The target is a DUF4176 domain-containing protein from Lactobacillaceae.

Target sequence: MNDVILPLGSVVALKDSDGTLLTIVSRGALTEQAGTTYYADYGAVVSPLGLVDVDEIYFFNHENIEEVVFVGYCDAQEQEFEADYPTLIASSQYPKLEITK

Starting minibinder sequence: SSKEYMKKAQDVLKEFPSTKILITLEQLQQLVKEAKKRGITPEEFKEKLREGIEANGGKPDFLFLFNYLFN

Folding the sequences together gives this model.
């Protein structure tokens, strides 16, 4: 399985899901649950519906991905971000989001 | 250093009520990089970031903040 953060526009299926496909639209997202702010590796929208409502964005981490169906656009700038991402999240003051409580 | 700027930025974010969608860590890093390029000090950056979020109704929106701080 790929250990590198995925590009924007990548399409994935999550572990323990009904096979719903999600399109990644953010990385290193900050989101609140129960009064606590967490970081998540990804924010994504349902494929092919897209952004239906800003409250319908799904947050999850790289380890939550079961299958990568499509790898998004990746140029030199994206490669630089992907290489720097571990350092970026190491700087986080927010705990990592835990999926399915 | 970039760590100091990132710490101050995250300290400021903690002062505002959370929403489901906040500015990303990548977006904060981009604000930090630009602040450093322009010679803005860590304390100046902290204050302007707070002011920008307040000016946008407590919402840490990347595009709004970028324009507020640098344009």
């Amino acid at each position: 399985m790929n250990d590198v953060i995925l590009p924007l526009g990548s399409v994935v299926a999550l572990k323990d899901s009904d096979g719903t496909l999600l399109t990644i639209v953010s990385r290193g997202a900050l989101t609140e649950q129960a009064g606590t702010t967490y970081y998540a590796d990804y924010g994504a929208v349902v494929s092919p519906l897209g952004l239906v409502d800003v409250d319908e964005i799904y947050f999850f981490n790289h380890e939550n991905i079961e299958e990568v169906v499509f790898v998004g656009y990746c140029d030199a700038q994206e490669q630089e971000f992907e290489a720097d991402y571990p350092t970026l999240i190491a700087s986080s003051q927010y705990p990592k989001l835990e999926i399915t409580k | 250093s970039s760590k100091e700027y990132m710490k101050k930025a995250q300290d400021v974010l903690k002062e505002f009520p959370s929403t489901k969608i906040l500015i990303t860590l990548e977006q904060l890093q981009q604000l930090v990089k630009e602040a450093k390029k322009r010679g803005i000090t860590p304390e100046e950056f902290k204050e302007k970031l707070r002011e920008g979020i307040e000016a946008n109704g407590g919402k840490p929106d990347f595009l709004f903040l970028f324009n507020y701080l640098f344009n």

All structures and binding outcomes here are computational predictions, not experimental measurements.

## Variant 1: I21E

Binder I21, in the loop after helix 1, only grazes target L30. Built from the starting design, the I21E variant is predicted to be the stronger binder and becomes the baseline. The glutamate makes no consistent target contact, so it does not directly explain the gain. Elsewhere, binder L25 settles against target G28, and binder K14 shifts its hydrogen bond to the backbone of target Q93.

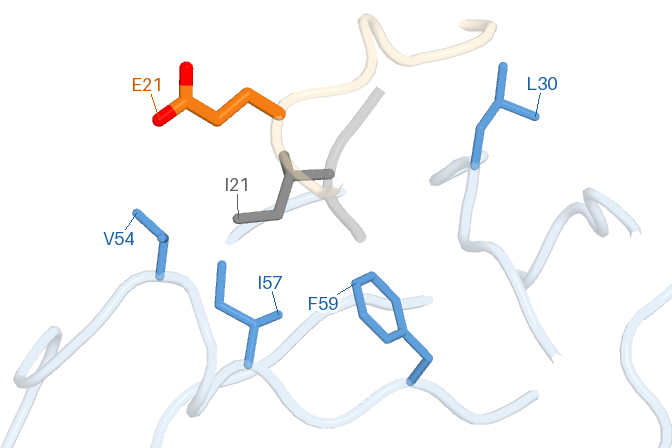
I21E near target L30, V54, I57 and F59, with the old side chain in gray, the new one in orange and target residues in blue. Dashes in these pictures mark polar contacts in a single prediction; the text follows the consensus of the predictions, so the two can differ.

## Variant 2: L13A

Binder L13, on helix 1, lightly brushes target L30 and Y94. Introduced into the baseline, L13A is a large predicted setback for binding. The binder can no longer be placed reliably on the target. The leucine may fill space that supports helix 1 beside these hydrophobic residues, which a methyl group cannot do.

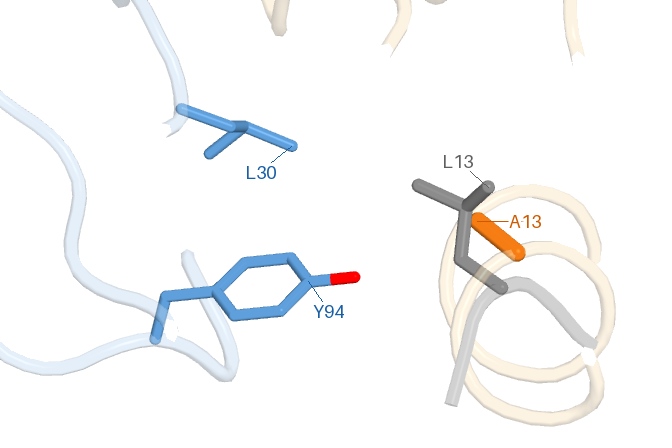
L13A beside target L30 and Y94.

## Variant 3: K14M+K20S

On helix 1, binder K14 lies against target Q93 and Y94 and hydrogen-bonds to the Q93 backbone, while K20, in the binder's loop, forms a salt bridge with target D55. K14M+K20S probably tightens binding, and both mutations are carried forward.

M14 keeps the packing without the hydrogen bond, and S20 gives up the salt bridge to rest on target T31. Binder E21 also reaches T31, and binder L25 meets target Y94. Closer packing may outweigh the lost polar bonds, though this variant cannot divide the credit.

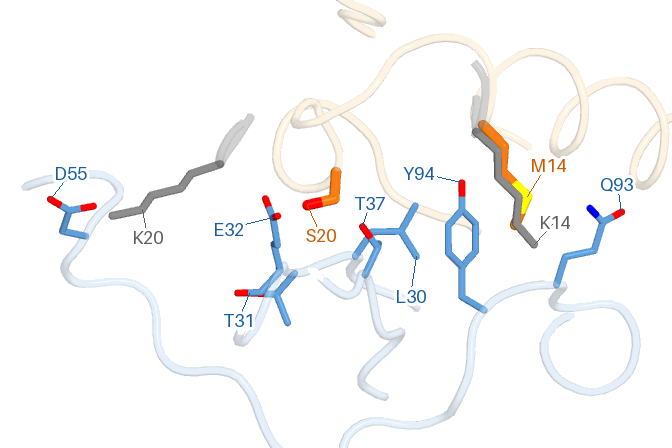
K14M+K20S with target T31, D55, Q93 and Y94.

## Variant 4: Q10M

Binder Q10, on helix 1, hydrogen-bonds to the backbone of target S91 and Q93 and sits against S92 and Q93. The Q10M variant is predicted to bind far more weakly than the baseline. Methionine still contacts target S92 and Q93 and adds Y94, but the hydrogen bonds are gone. This stretch of exposed backbone apparently needs a polar partner, and similar bulk is no substitute.

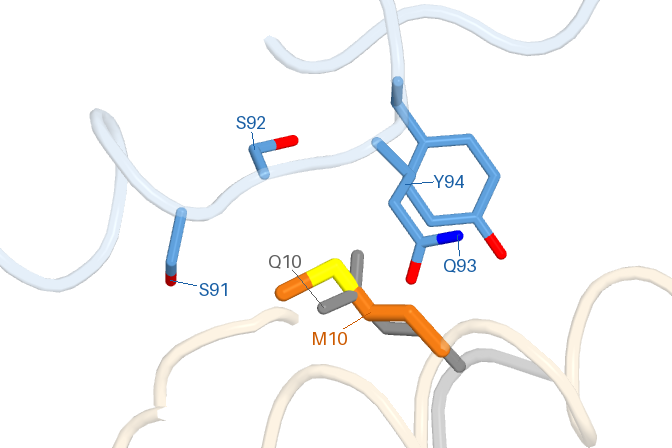
Q10M against target S91, S92, Q93 and Y94.

## Variant 5: Q10N+E21A

Binder Q10 holds the target backbone at S91 and Q93, and in the present baseline binder E21 hydrogen-bonds to target T31 and leans on T31 and F59. Together, Q10N+E21A is a severe setback for predicted binding. No trustworthy binding mode emerges. Asparagine keeps the amide but may be too short to reach, and alanine cannot make the glutamate's hydrogen bond, so either could be responsible.

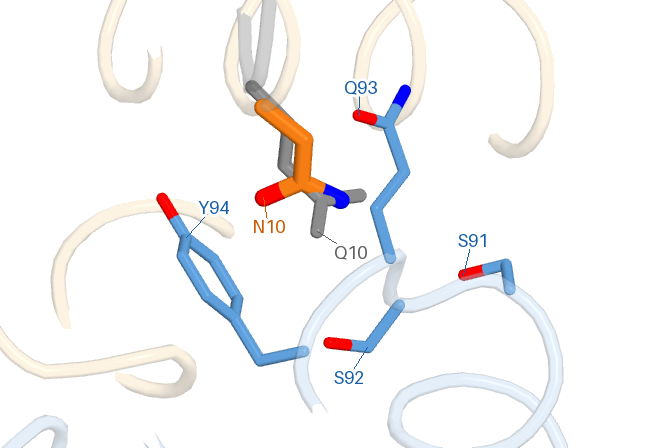
Q10N beside target S91, S92, Q93 and Y94.

## Variant 6: D11N+S20N

Binder D11, on helix 1, hydrogen-bonds to target Q93, and binder S20 rests on target T31. D11N+S20N probably leaves the binder holding less tightly. N11 preserves the hydrogen bond, whereas N20 leaves T31 and only skims target L30. The visible change is in the binder's loop, but losing the charge at position 11 could also matter.

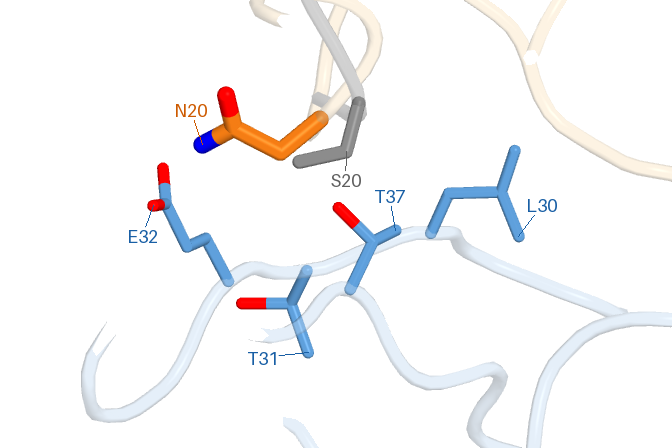
S20N near target L30, T31, E32 and T37.

## Variant 7: E21A+L25N

Binder E21 contacts target T31 and F59. Binder L25, on helix 2, makes a backbone-to-backbone hydrogen bond with target G28 and nestles among G28, L30, Y39, L88 and Y94. The E21A+L25N variant is predicted to be much the weaker binder. Its position on the target is uncertain. Burying an amide in this largely hydrophobic pocket is probably costly, although E21A may contribute too.

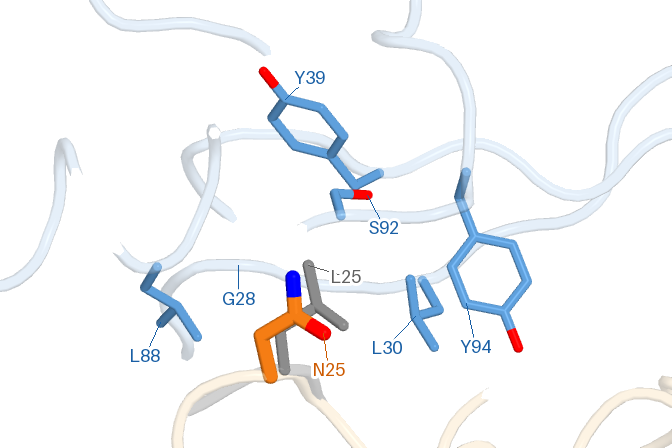
L25N laid onto the baseline pose, among target G28, L30, Y39, L88 and Y94.

## Variant 8: E26D+K33I

Both residues sit on binder helix 2: E26 pairs with target R27 and lies against F81, and K33 pairs with target D84. In the prediction, E26D+K33I is a major setback for binding. The complex has no dependable arrangement. Isoleucine cannot form a salt bridge and the shorter aspartate may fall short of its partner, so both ion pairs could be lost together.

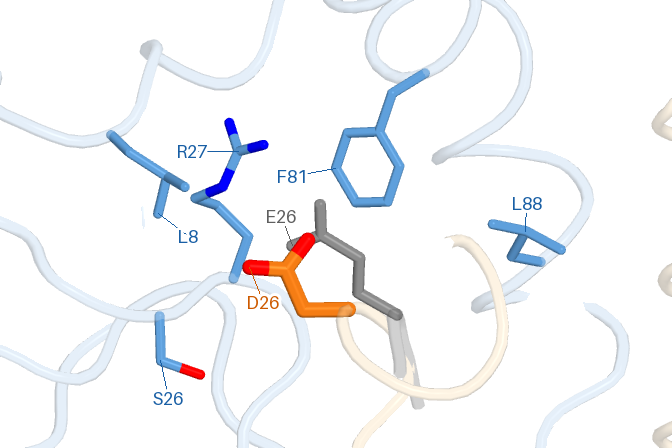
E26D near target R27, F81 and L88.

## Variant 9: S20T+E26P

Binder S20 touches target T31, and binder E26 engages target R27 and F81. S20T+E26P probably leaves binding about as tight as before, and the baseline stays. T20 has no lasting contact. P26 forfeits the salt bridge but fits against target R27, G28, F81 and L88, while binder L25 loses its packing with G28 and Y94. Proline is often tolerated near the start of a helix, and its new contacts may offset the losses.

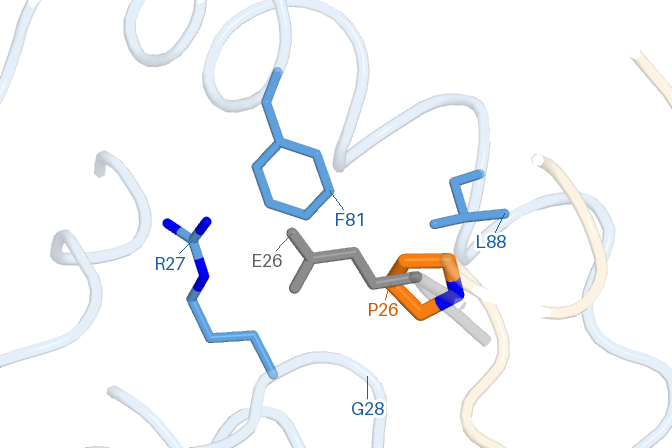
E26P against target R27, G28, F81 and L88.

## Variant 10: S20Q+T24Q

In the binder's loop, S20 rests on target T31 and T24 on target A29. The S20Q+T24Q variant is expected to bind far more weakly. No convincing docked position is found. Both mutations put longer side chains where the loop runs close to a target strand, so crowding is plausible, though it cannot be pinned on either.

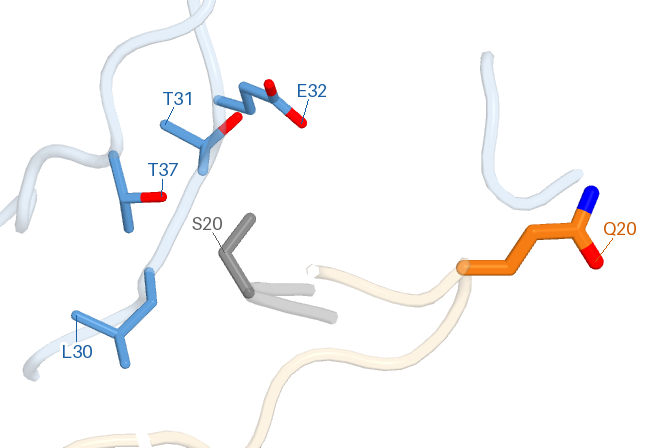
S20Q laid onto the baseline pose, near target L30, T31, E32 and T37.

## Variant 11: D11N+E21M

Binder D11 hydrogen-bonds to target Q93, and binder E21 hydrogen-bonds to target T31 while also touching F59. Introducing D11N+E21M sets predicted binding back sharply. N11 again keeps its bond, but M21 trades T31 and F59 for target I57. A hydrophobic side chain seems a poor replacement for the loop's polar link, with the caveat that D11N is never tested alone.

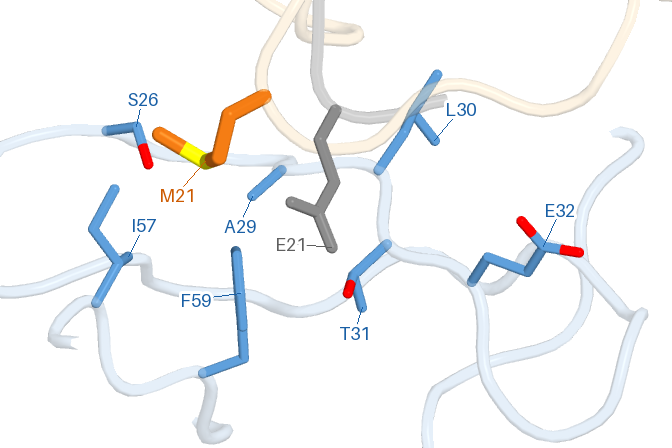
E21M with target T31, E32, I57 and F59.

## Variant 12: T19S

Binder T19 sits in the loop and has no persistent contact with the target. T19S probably leaves the binder attached far less tightly. Its placement becomes unreliable, which the contacts do not explain. The branched threonine may help shape the loop from within.

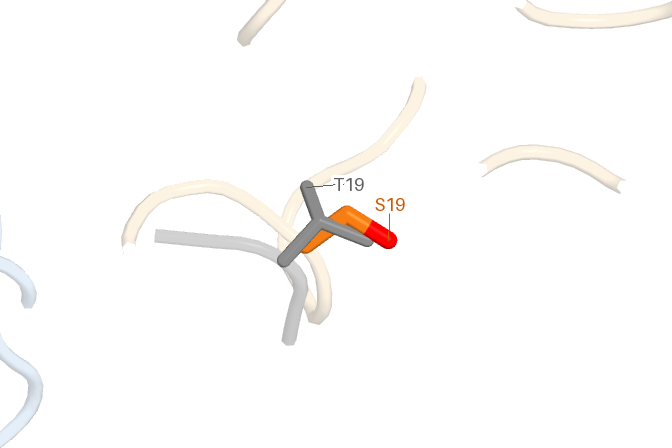
T19S laid onto the baseline pose, with no target residue close enough to draw.

## Variant 13: T24S+Q29A

Binder T24 lies against target A29, and binder Q29, on helix 2, against target L88. The T24S+Q29A variant is predicted to be the stronger binder and becomes the new baseline. S24 lightly skims the target strand from S26 to A29, and the binder's new alanine retains the contact with L88. Smaller side chains may let the surfaces seat more comfortably, and alanine favors a helix, but neither mutation is isolated.

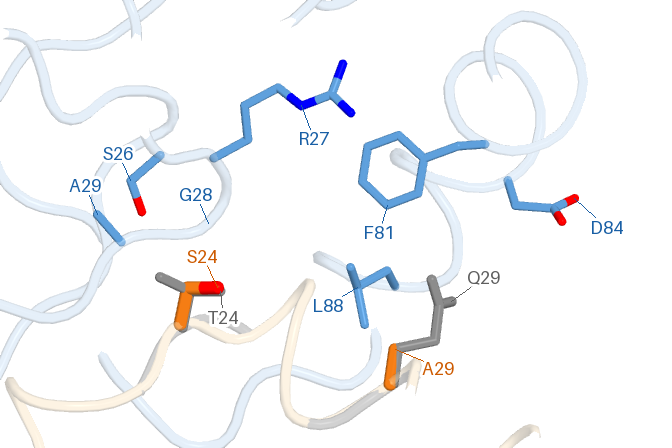
T24S+Q29A with target S26, R27, G28, A29 and L88.

## Variant 14: S20K+Y68F

Binder S20 now only brushes target L30, T37 and Y94, while Y68, on binder helix 4, makes no regular target contact. S20K+Y68F is a predicted setback for binding. K20 restores the salt bridge to target D55, but binder E21 loses its packing with target E32, and F68 stays out of the interface. The ion pair may pull the loop off its preferred path, though an effect of Y68F on the fold remains possible.

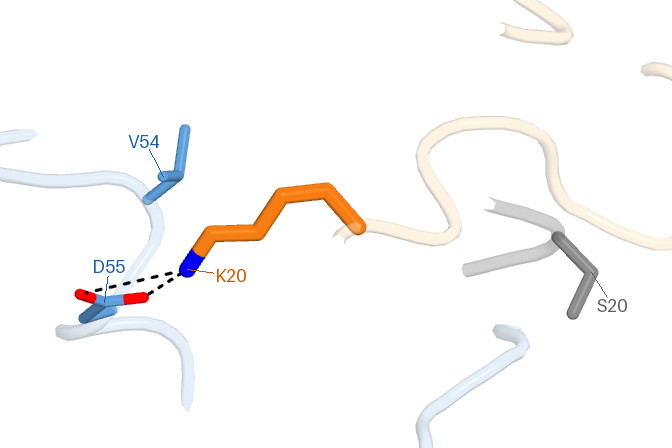
S20K near target V54 and D55, with the old binder laid onto the new pose.

## Variant 15: L13W+E21R

Binder L13 touches target Y94. Binder E21 now lies along target L30, T31 and E32, hydrogen-bonding to the E32 backbone despite the nearby like charge. L13W+E21R probably weakens binding greatly. The model gives no credible docking. Arginine might seem a natural partner for target E32, but it cannot accept a backbone hydrogen bond as glutamate can, and tryptophan may separately overfill the space by Y94.

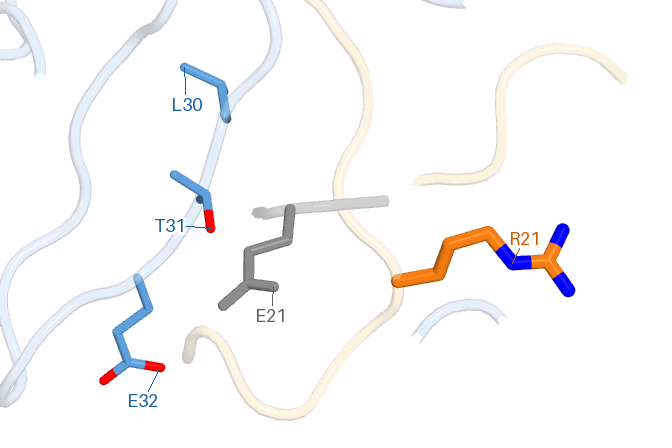
E21R laid onto the baseline pose, beside target L30, T31 and E32.

## Variant 16: L25Y

Binder L25 occupies the pocket formed by target G28, L30, Y39, L88 and Y94. The L25Y variant is predicted to bind much more weakly. Tyrosine keeps the backbone bond to G28, reaches target I89 and hydrogen-bonds to S92, but loses L88 and Y94.

Binder L13 also leaves Y94, and binder E21 loses target L30 and its bond to E32. Binder E26 gains a backbone bond to target R27 but approaches the like charge of E78. The larger ring appears to shift the whole binder, at a cost the new bonds do not repay.

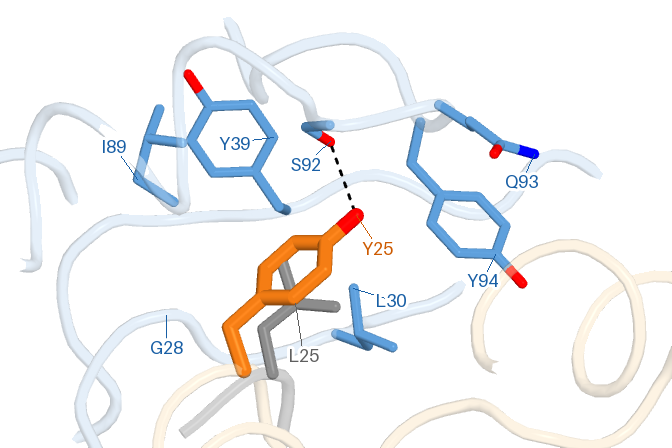
L25Y among target G28, L30, Y39, I89, S92 and Y94.

## Variant 17: Q10S+L13I

On helix 1, binder Q10 bonds to the backbone of target S91 and Q93, and binder L13 meets target Y94. Q10S+L13I is a large setback for computed binding. Both new residues merely graze Y94, and binder M14 loses target Q93, although binder E21 gains a hydrogen bond to target T31. Serine is probably too short to bridge to the backbone, and isoleucine's different branching may further loosen the helix's fit.

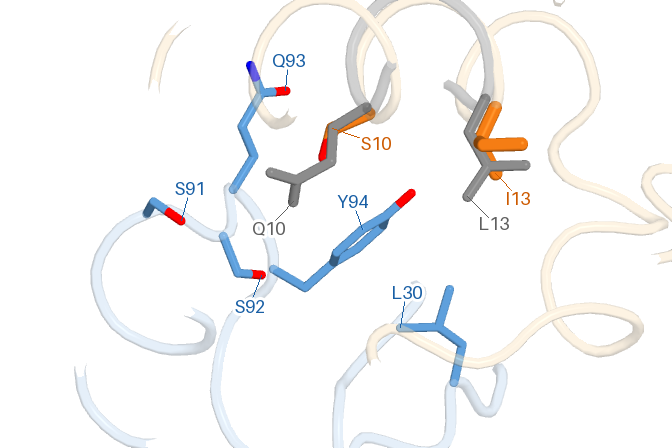
Q10S+L13I with target L30, S91, S92, Q93 and Y94.

## Variant 18: E21G

Binder E21 runs along target L30, T31 and E32 and bonds to the E32 backbone. E21G probably leaves the binder less tightly bound. Glycine makes only glancing contact with target L30 and F59. Binder S20 picks up a hydrogen bond to target T31, but binder M6 loses target L88 and binder L25 loses Y94. The glutamate seems to steady the loop, and the serine may only partly compensate.

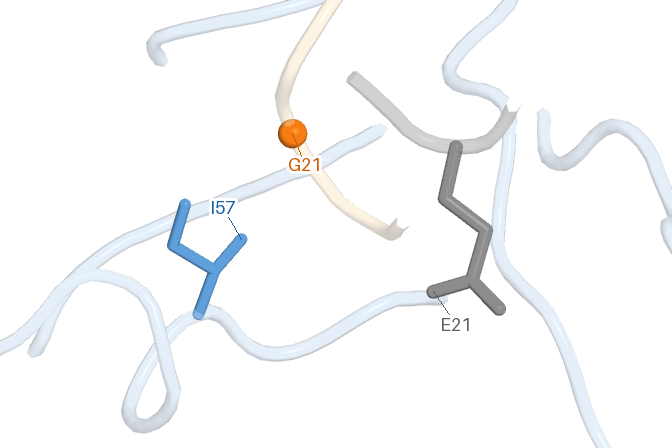
E21G near target I57, with the old binder laid onto the new pose.

## Variant 19: M14K

Binder M14 lies against target Q93 and Y94. The M14K variant, which restores the starting residue, is predicted to be a far weaker binder. It has no well-defined position on the target. An uncharged side chain likely suits the surface by Y94 better than lysine. This suggests that K14M contributed to the earlier gain, although the surrounding sequence has since changed.

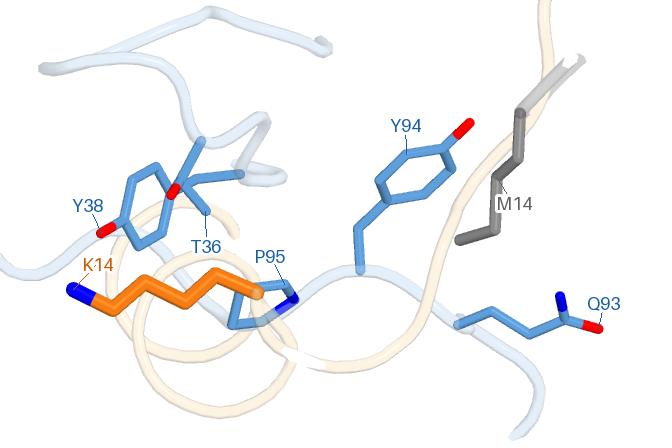
M14K laid onto the baseline pose, near target Q93, Y94 and P95.

## The best design and what the target favors

The best design is variant 13, carrying K14M+K20S+I21E+T24S+Q29A. It is predicted to bind far better than the starting design, with a confidently modelled interface.

Final sequence: SSKEYMKKAQDVLMEFPSTSELISLEQLAQLVKEAKKRGITPEEFKEKLREGIEANGGKPDFLFLFNYLFN

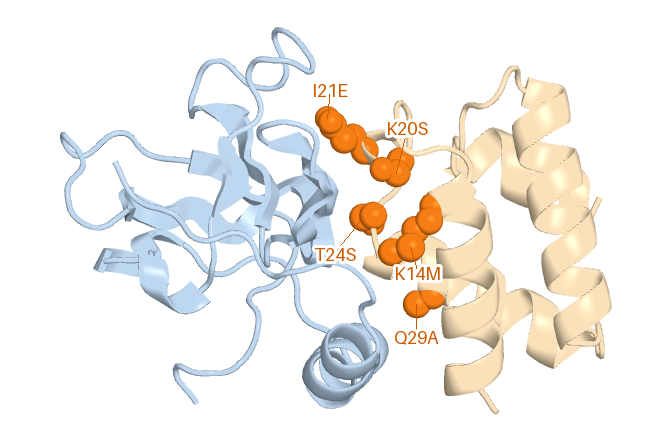
The final complex, with the target in pale blue, the binder in pale orange and the side chains changed from the start as orange spheres.

The predictions favor leucine at binder position 25, filling the pocket of target L30, Y39, L88 and Y94 while its backbone bonds to G28. On helix 1, they favor glutamine at 10 to reach the target backbone at S91 and Q93, with leucine at 13 and methionine at 14 against Y94. Binder D11 adds a hydrogen bond to Q93, and binder M6 touches L88.

Along the target strand, they favor glutamate at binder position 21 and retaining threonine at 19. Small residues at binder positions 20, 24 and 29 also fare well, though the evidence comes from paired mutations. Binder E26 complements target R27 and F81, but its salt bridge appears replaceable by proline's packing, at least alongside S20T.

The models argue against an aromatic at binder position 25, and probably a polar residue there too, as well as lost hydrogen bonding at 10, alanine at 13 and lysine at 14. An added salt bridge or hydrogen bond is no guarantee of better predicted binding when it comes at the expense of the fit around target L30 and Y94.